# Tuning a nanobody against a Deinococcus PAS domain

The starting design was a 115-residue nanobody (VHH) set against a PAS domain S-box protein from Deinococcus. All structures and binding outcomes here came from computation rather than experiment.

Target sequence: MPDRETQLFVAMFKKSPIGMALVSPLGRFMSVNDTLCTLLGYPREKLLTLTFQDITHPDDLDADLGLLRQLLEGDIPQYEMRKRYFHADGHEIWAQLNVSMILSDDGSPSFFVSQIQALPTAPG

Starting nanobody: QVQLQESGGGLVQAGGSLRLSCAASGSDVSLGAITWYRQAPGKQREWVATMLPAGIKLYASSVEGRFTLSRDNAKNTVYLQMNSLKPEDTAVYYCNLQDDDDSYWGQGTQVTVSS

Backbone model:
Amino acid sequence: MPDRETQLFVAMFKKSPIGMALVSPLGRFMSVNDTLCTLLGYPREKLLTLTFQDITHPDDLDADLGLLRQLLEGDIPQYEMRKRYFHADGHEIWAQLNVSMILSDDGSPSFFVSQIQALPTAPG
Amino acid sequence: QVQLQESGGGLVQAGGSLRLSCAASGSDVSLGAITWYRQAPGKQREWVATMLPAGIKLYASSVEGRFTLSRDNAKNTVYLQMNSLKPEDTAVYYCNLQDDDDSYWGQGTQVTVSS
């Protein structure tokens, strides 16, 4: 049986009202909760084949990569931004993105933790 | 079995150029994230640049505009073109390949920039 802390962590991830993902150093979705799948309109199996670059609006991608560079450089411990994602049917979704990085023992990135919360309307 | 071999290091005067190579065997460089790190004596290893599979290139602020990543798929090799070198660039440069599951390192190549 998983211990109590493991069970609580899994419950927090699965029951979260916002989208959550683990993202590989390549940018590919490694693990996603049901909230994220519903938000973006992808079956889990399909979403796990995609990268965040694949579904980020091209006008927002440079800003996201700029913050990622600062995270990789060690200048910031985490970042947040508002950006547009493409839903599986092609429409745009504004979301609040929060990203932190987990390092491997060798100092390279192990994975990123992403929190993605839909915004009811475009910011502004 | 994945192996990485760095080459192209050496001694160069400030303002000069070097091109580092990271040749891979046992894995396709186009399918992974290739990262260059560097480590000077007594300092922590420092991220320099990353090439993602989609060809996205990210550079540390200290090297942006001076260093350029490129890839030759036929030779299964990633290059770091290092221009306008400074004494602060002196370090052992390490190539790292990450796929979804694993991380692989080369043994490093020394770059020394004299003033």
């Amino acid at each position: 049986m998983p211990d109590r802390e493991t069970q609580l962590f899994v419950a927090m991830f699965k029951k979260s009202p916002i989208g959550m993902a683990l993202v590989s150093p390549l940018g590919r979705f490694m693990s996603v909760n049901d909230t994220l799948c519903t938000l973006l309109g992808y079956p889990r199996e399909k979403l796990l084949t995609l990268t965040f670059q694949d579904i980020t609006h091209p006008d927002d991608l440079d800003a996201d990569l700029g913050l990622l560079r600062q995270l990789l450089e060690g200048d910031i411990p985490q970042y947040e931004m508002r950006k547009r994602y493409f839903h599986a049917d092609g429409h745009e979704i504004w979301a609040q993105l929060n990203v932190s990085m987990i390092l491997s023992d060798d100092g390279s990135p192990s994975f990123f933790v992403s929190q993605i919360q839909a915004l009811p309307t475009a910011p502004g | 079995q994945v192996q990485l071999q760095e080459s192209g290091g050496g001694l160069v005067q400030a303002g000069g150029s070097l091109r580092l190579s990271c040749a891979a065997s046992g894995s396709d460089v186009s399918l992974g994230a290739i990262t260059w790190y560097r480590q000077a004596p007594g300092k922590q290893r420092e991220w320099v640049a990353t090439m993602l599979p989609a060809g996205i290139k990210l550079y540390a602020s200290s090297v942006e505009g001076r260093f350029t990543l490129s890839r030759d798929n036929a030779k299964n090799t990633v290059y770091l073109q290092m221009n306008s070198l400074k004494p602060e660039d002196t370090a052992v440069y390490y190539c790292n390949l990450q796929d979804d599951d694993d991380s692989y390192w080369g043994q490093g190549t020394q770059v020394t920039v004299s003033s």

Residues are numbered sequentially along each chain, not by an antibody scheme. The binder's CDR2 and nearby framework lay along the target's helices: I56 and L58 rested on target L65, W47 covered R69, L72 and E73, S61 hydrogen-bonded to E73, and E64 paired with R69.

On the target's loops, binder P53 touched L26, Q98 reached P25, S108 and P109, D100 engaged S24 and R28, and S103 and W105 hydrogen-bonded to D106. Each mutant was built on the working design, the best one so far, and compared with it.

## L52I/D99G

With L52I/D99G in place, the binder was predicted to underperform the starting design. L52 in CDR2 had only grazed target P25, L26 and Q53, and D99 in CDR3 had grazed L26. The mutant gave no reliable pose. Branching near the backbone or a flexible glycine may have disturbed the loops, but the substitutions could not be separated.

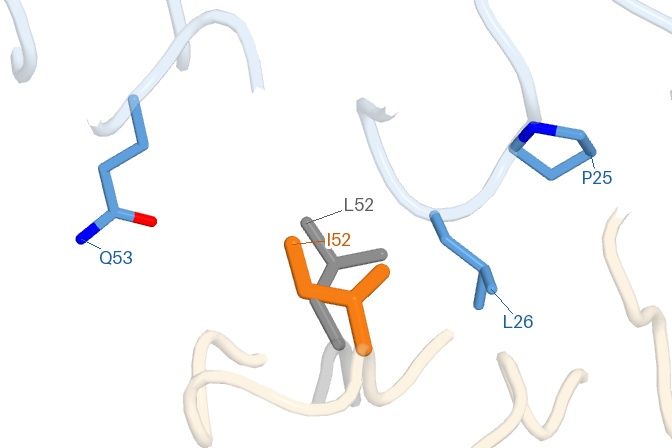
L52I near target P25, L26 and Q53, with the old side chain gray, the new one orange and target residues blue. Here and below, any dashes link polar atoms that lie close in one sampled model; the text follows the consensus of the predictions, so the two can differ.

## A33->V

The predicted outcome of A33->V was a less stable complex. This CDR1 alanine had sat at the edge of contact with target P25 and L26, and with valine the binder could not be placed confidently. Perhaps there was little room for a branched side chain.

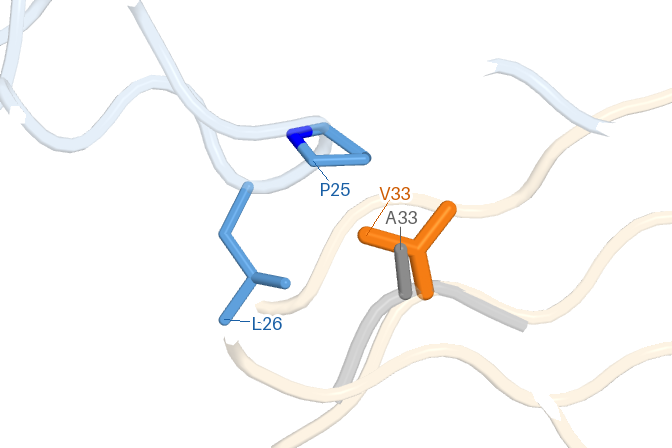
A33->V beside target P25 and L26.

## A54->K

Following A54->K, the target was expected to be bound far better. The CDR2 alanine had made no consistent contact, whereas lysine formed a salt bridge with target D54, and binder L52 settled against target L26. A long, positive side chain reaching an acidic residue likely explained the gain. This mutant became the working design.

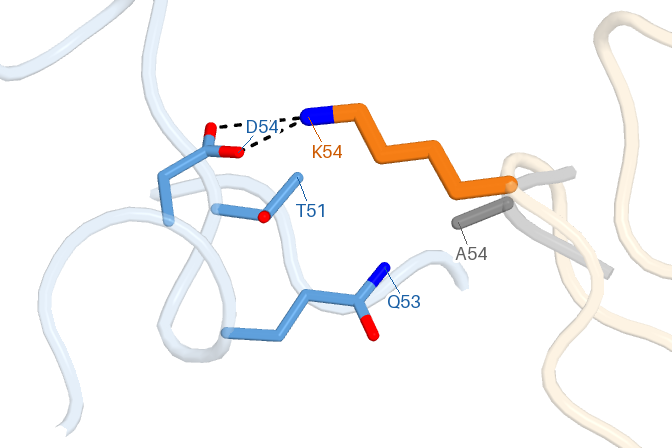
A54->K with target T51, Q53 and D54.

## Y59->I/D101->F

Our calculations indicated that Y59->I/D101->F favored complex formation. CDR2 position 59 only brushed target R69, before and after. In CDR3, D101 had scarcely reached target M30, but phenylalanine packed against it. Binder D100 also drew against target S24, while L52 eased off L26.

An aromatic ring suits methionine's nonpolar side chain, making F101 the plausible contributor, though it was not tested alone. Both substitutions were carried forward.

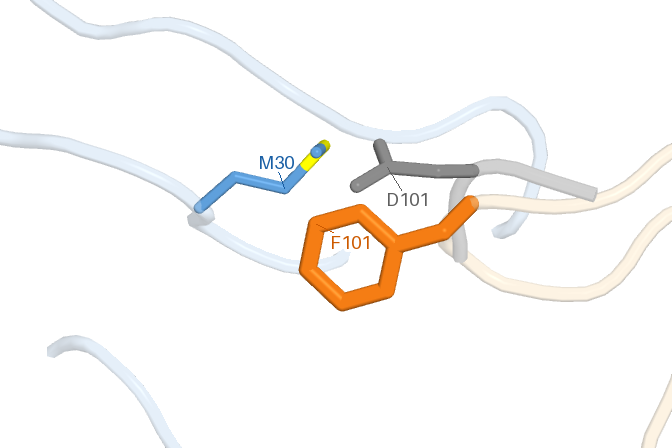
D101->F beside target M30.

## I59->D

With I59->D applied, binding was predicted to be reduced. Aspartate might seem a natural partner for target R69, but it remained as marginal a contact as isoleucine. Elsewhere, binder R45 lost a hydrogen bond it had been making to the backbone of target D106, which suggested an indirect effect on how the binder sat.

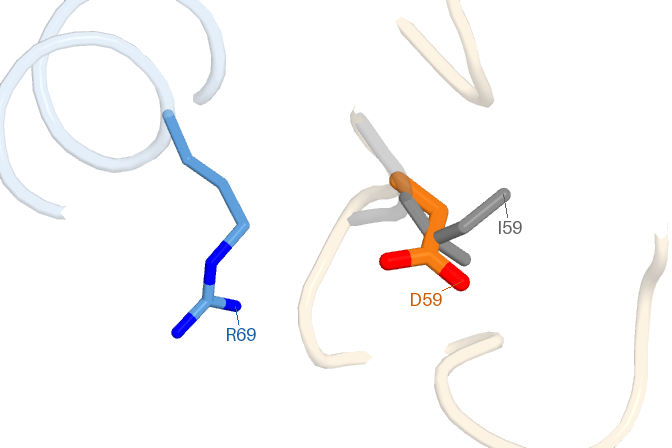
I59->D near target R69.

## L31->T/Q98->L

Carrying L31->T/Q98->L, the binder fell short of the working design in the model. CDR1 position 31 only skimmed target L26 either way. In CDR3, leucine lay against target P25, S108 and P109, but gave up glutamine's hydrogen bonds to S108 and the P109 backbone. Nonpolar contact was probably a poor trade for them, although T31 may also have mattered.

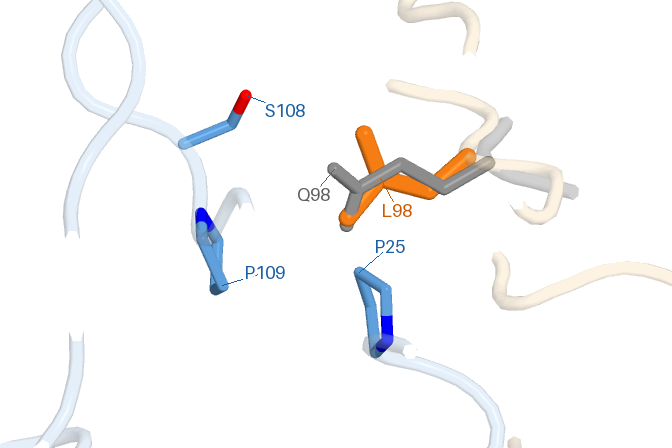
Q98->L among target P25, S108 and P109.

## K54->L/D100->N

The computed outcome of K54->L/D100->N was a greatly destabilized complex. Leucine could not keep the salt bridge to target D54. Asparagine, though shaped like aspartate, lost the salt bridge to target R28 and the hold on S24. Removing these charges together likely caused the drop, in unknown shares.

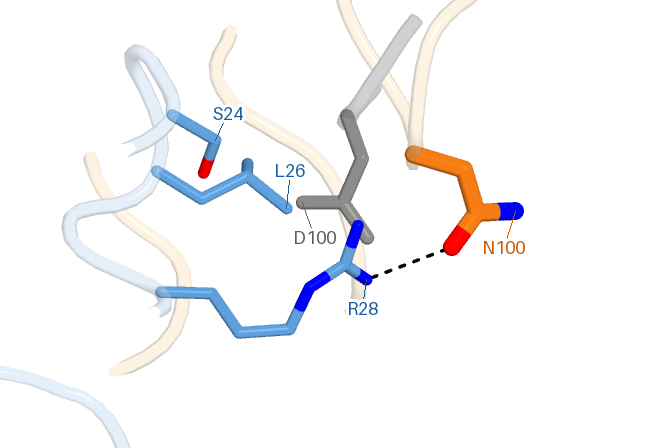
D100->N with target S24, L26 and R28.

## I59->L/D100->E

After I59->L/D100->E, the target was predicted to be held less well. Position 59 stayed on the fringe of target R69. Glutamate kept the salt bridge to target R28 and leaned on that residue, but lost the hydrogen bond and packing with S24. Length seemed to matter as well as charge, though L59 may have contributed.

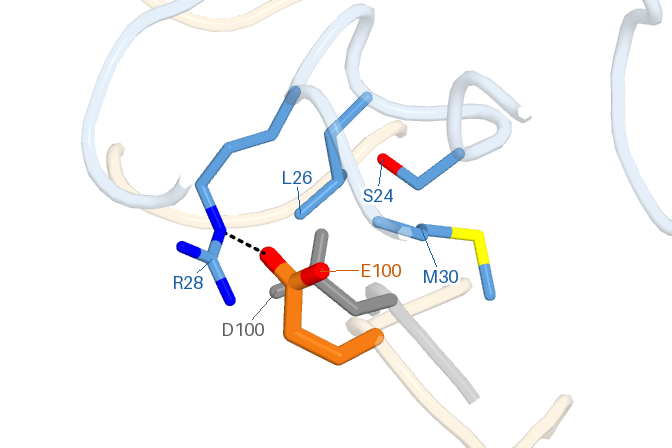
D100->E with target S24, L26, R28 and M30.

## G32->S/I56->T

The calculations showed G32->S/I56->T favoring the complex. CDR1 position 32 remained barely in reach of target L26. In CDR2, I56 had packed against target Q53 and L65; threonine kept the L65 contact and hydrogen-bonded to Q53.

With a methyl and a hydroxyl, threonine suits a spot between nonpolar and polar neighbors, although S32 could also have helped. Both substitutions joined the working design.

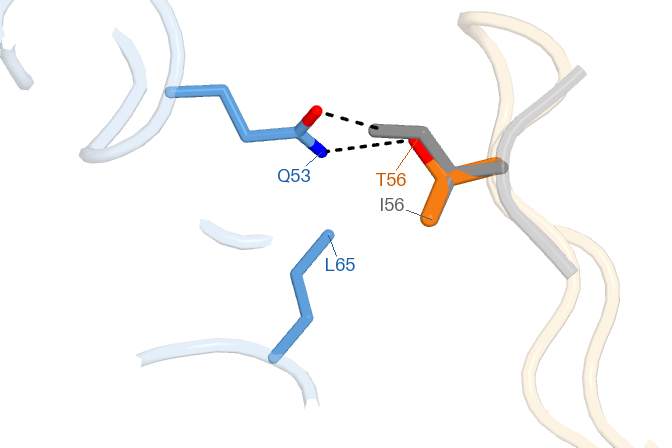
I56->T with target Q53 and L65.

## L52->F/D99->T

With L52->F/D99->T applied, predicted binding was roughly maintained. Phenylalanine packed against target L26, where leucine had only brushed P25 and Q53. Position 99 stayed peripheral to target P25 and L26. The added contact brought no clear net benefit, and the working design was kept.

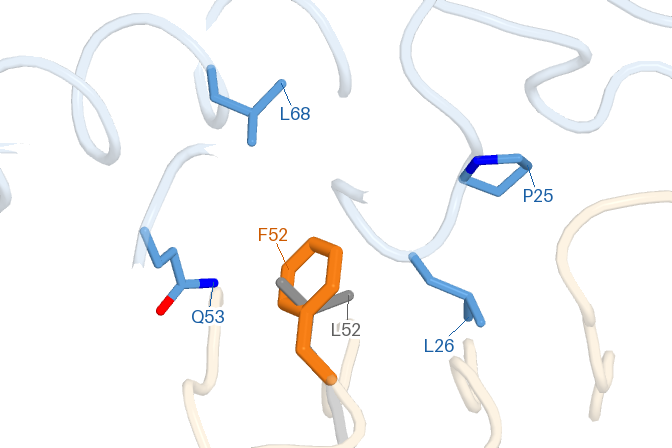
L52->F with target P25, L26, Q53 and L68.

## Q98->I/D100->Y

With Q98->I/D100->Y in place, the binder was predicted to perform far below the working design. No trustworthy pose emerged. Isoleucine could not supply glutamine's hydrogen bonds to target S108 and P109, and bulky tyrosine lacked the charge for R28, so CDR3 may have lost its anchorage.

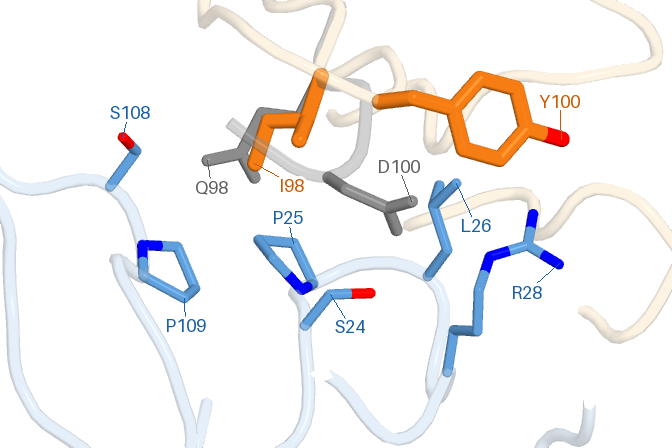
Q98->I/D100->Y laid onto the earlier design's pose, with target S24, P25, L26, R28, S108 and P109.

## T56->I/S103->I

In the model, T56->I/S103->I strongly destabilized the complex. Restoring I56 traded the hydrogen bond to target Q53 for packing. In CDR3, S103 had by now been hydrogen-bonding to target D106 and S108, whereas isoleucine merely skirted S104 and S108.

Binder Q98 also lost its bond to S108, and D100 left S24. New packing by binder A33 and L52 around target L26 apparently could not offset the lost polar contacts.

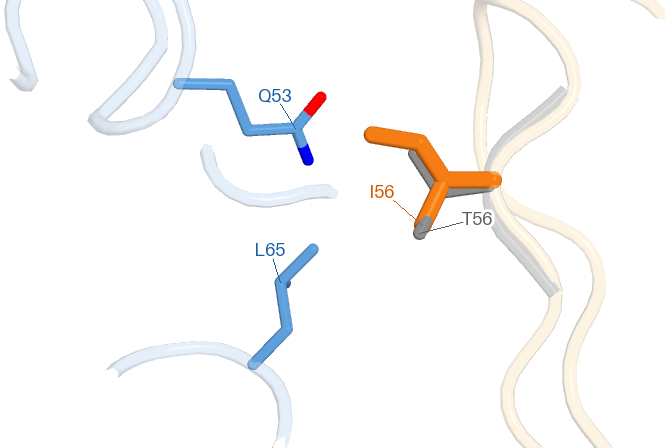
T56->I with target Q53 and L65.

## Q98->T/D100->L

Following Q98->T/D100->L, the target was expected to be bound far worse. Again no dependable pose was found. Threonine is polar but may have been too short to reach target S108 and P109, while leucine offered neither a hydrogen bond for S24 nor a charge for R28.

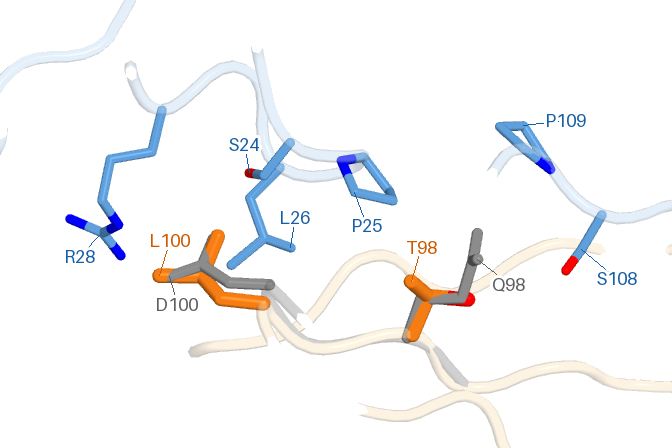
Q98->T/D100->L laid onto the earlier design's pose, with target S24, P25, L26, R28, S108 and P109.

## L58->M/Q98->W

Our calculations indicated that L58->M/Q98->W strongly disfavored complex formation. In CDR2, methionine kept target L68 but exchanged L65 for L72. Tryptophan lay against target P25 and S110 without glutamine's hydrogen bonds.

Binder D100 also lost target S24, and S103 lost its bond to D106, while A33, Y37 and L52 gained packing. The large ring may have displaced CDR3, although M58's part was unresolved.

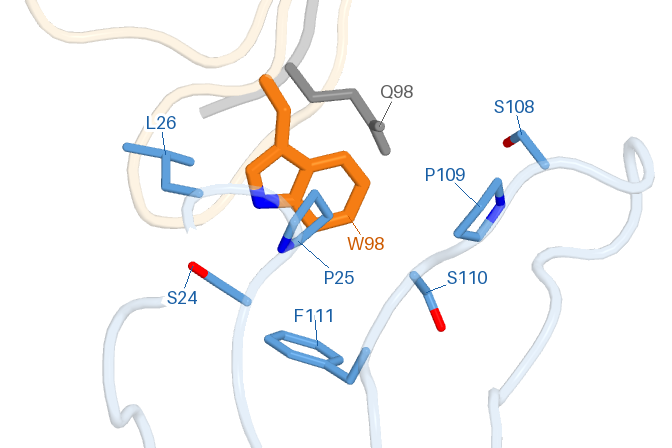
Q98->W with target S24, P25, L26, S108, P109, S110 and F111.

## D100->A

With D100->A applied, predicted binding was sharply reduced. Alanine lost the salt bridge to target R28 and only grazed S24 and L26, and binder S103 lost its bond to target S108. Extra packing by binder A33, Y37 and L52 did not compensate. Made alone, this substitution showed directly how much the modelled interface depended on the aspartate.

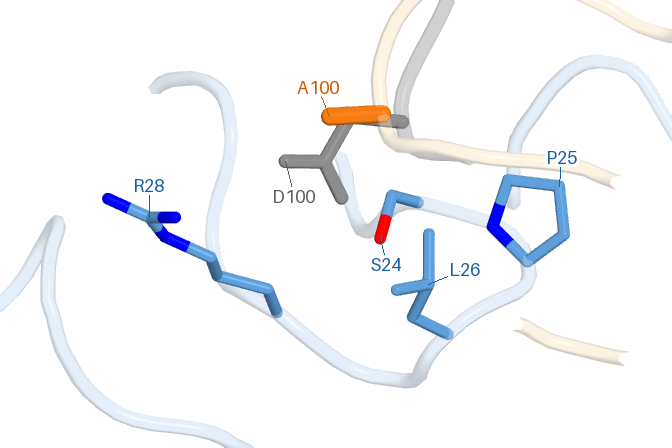
D100->A with target S24, P25, L26 and R28.

## P53->W/D100->Q

Bearing P53->W/D100->Q, the binder was computed to fall far behind the working design. In CDR2, tryptophan extended proline's contact with target L26 to R28 and T51. Glutamine hydrogen-bonded to target S24 and the F29 backbone and rested on R28, but made no salt bridge.

Binder Q98 lost its bond to target S108, and S103 its bonds to D106 and S108, while A33, Y37 and W105 gained packing. The missing charge, the added bulk or both may have shifted the binder.

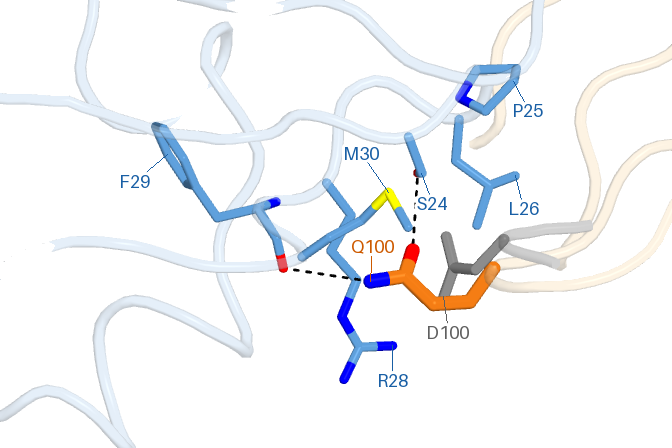
D100->Q with target S24, P25, L26, R28, F29 and M30.

## The final design

The best design combined G32->S, A54->K, I56->T, Y59->I and D101->F. It had a confidently modelled interface and was predicted to bind far better than the start.

Final nanobody: QVQLQESGGGLVQAGGSLRLSCAASGSDVSLSAITWYRQAPGKQREWVATMLPKGTKLIASSVEGRFTLSRDNAKNTVYLQMNSLKPEDTAVYYCNLQDDFDSYWGQGTQVTVSS

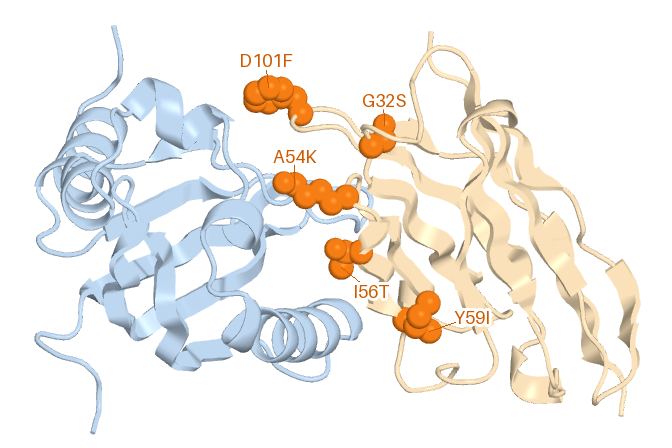
The final complex, with the target pale blue, the binder pale orange and side chains that differ from the start as orange spheres.

## What this target wants from a binder

The predictions favored complementary charges: lysine at binder position 54 for target D54, and aspartate at 100 for R28 and S24. Single substitutions supported both. With less certainty, since they came from paired changes, they favored threonine at 56 between target Q53 and L65, phenylalanine at 101 against M30, and hydrogen-bonding Q98 and S103 along the target's D106–P109 loop.

The favored design also kept P53 on target L26 and L58 on L65 and L68. Framework residues R45, W47, S61, E64 and W105 added contacts but were never varied.

The predictions argued against replacing D100, even with a close relative, and against valine at 33 or aspartate at 59. They also disfavored mutants that gave up CDR3's hydrogen bonds, even when those mutants gained packing elsewhere.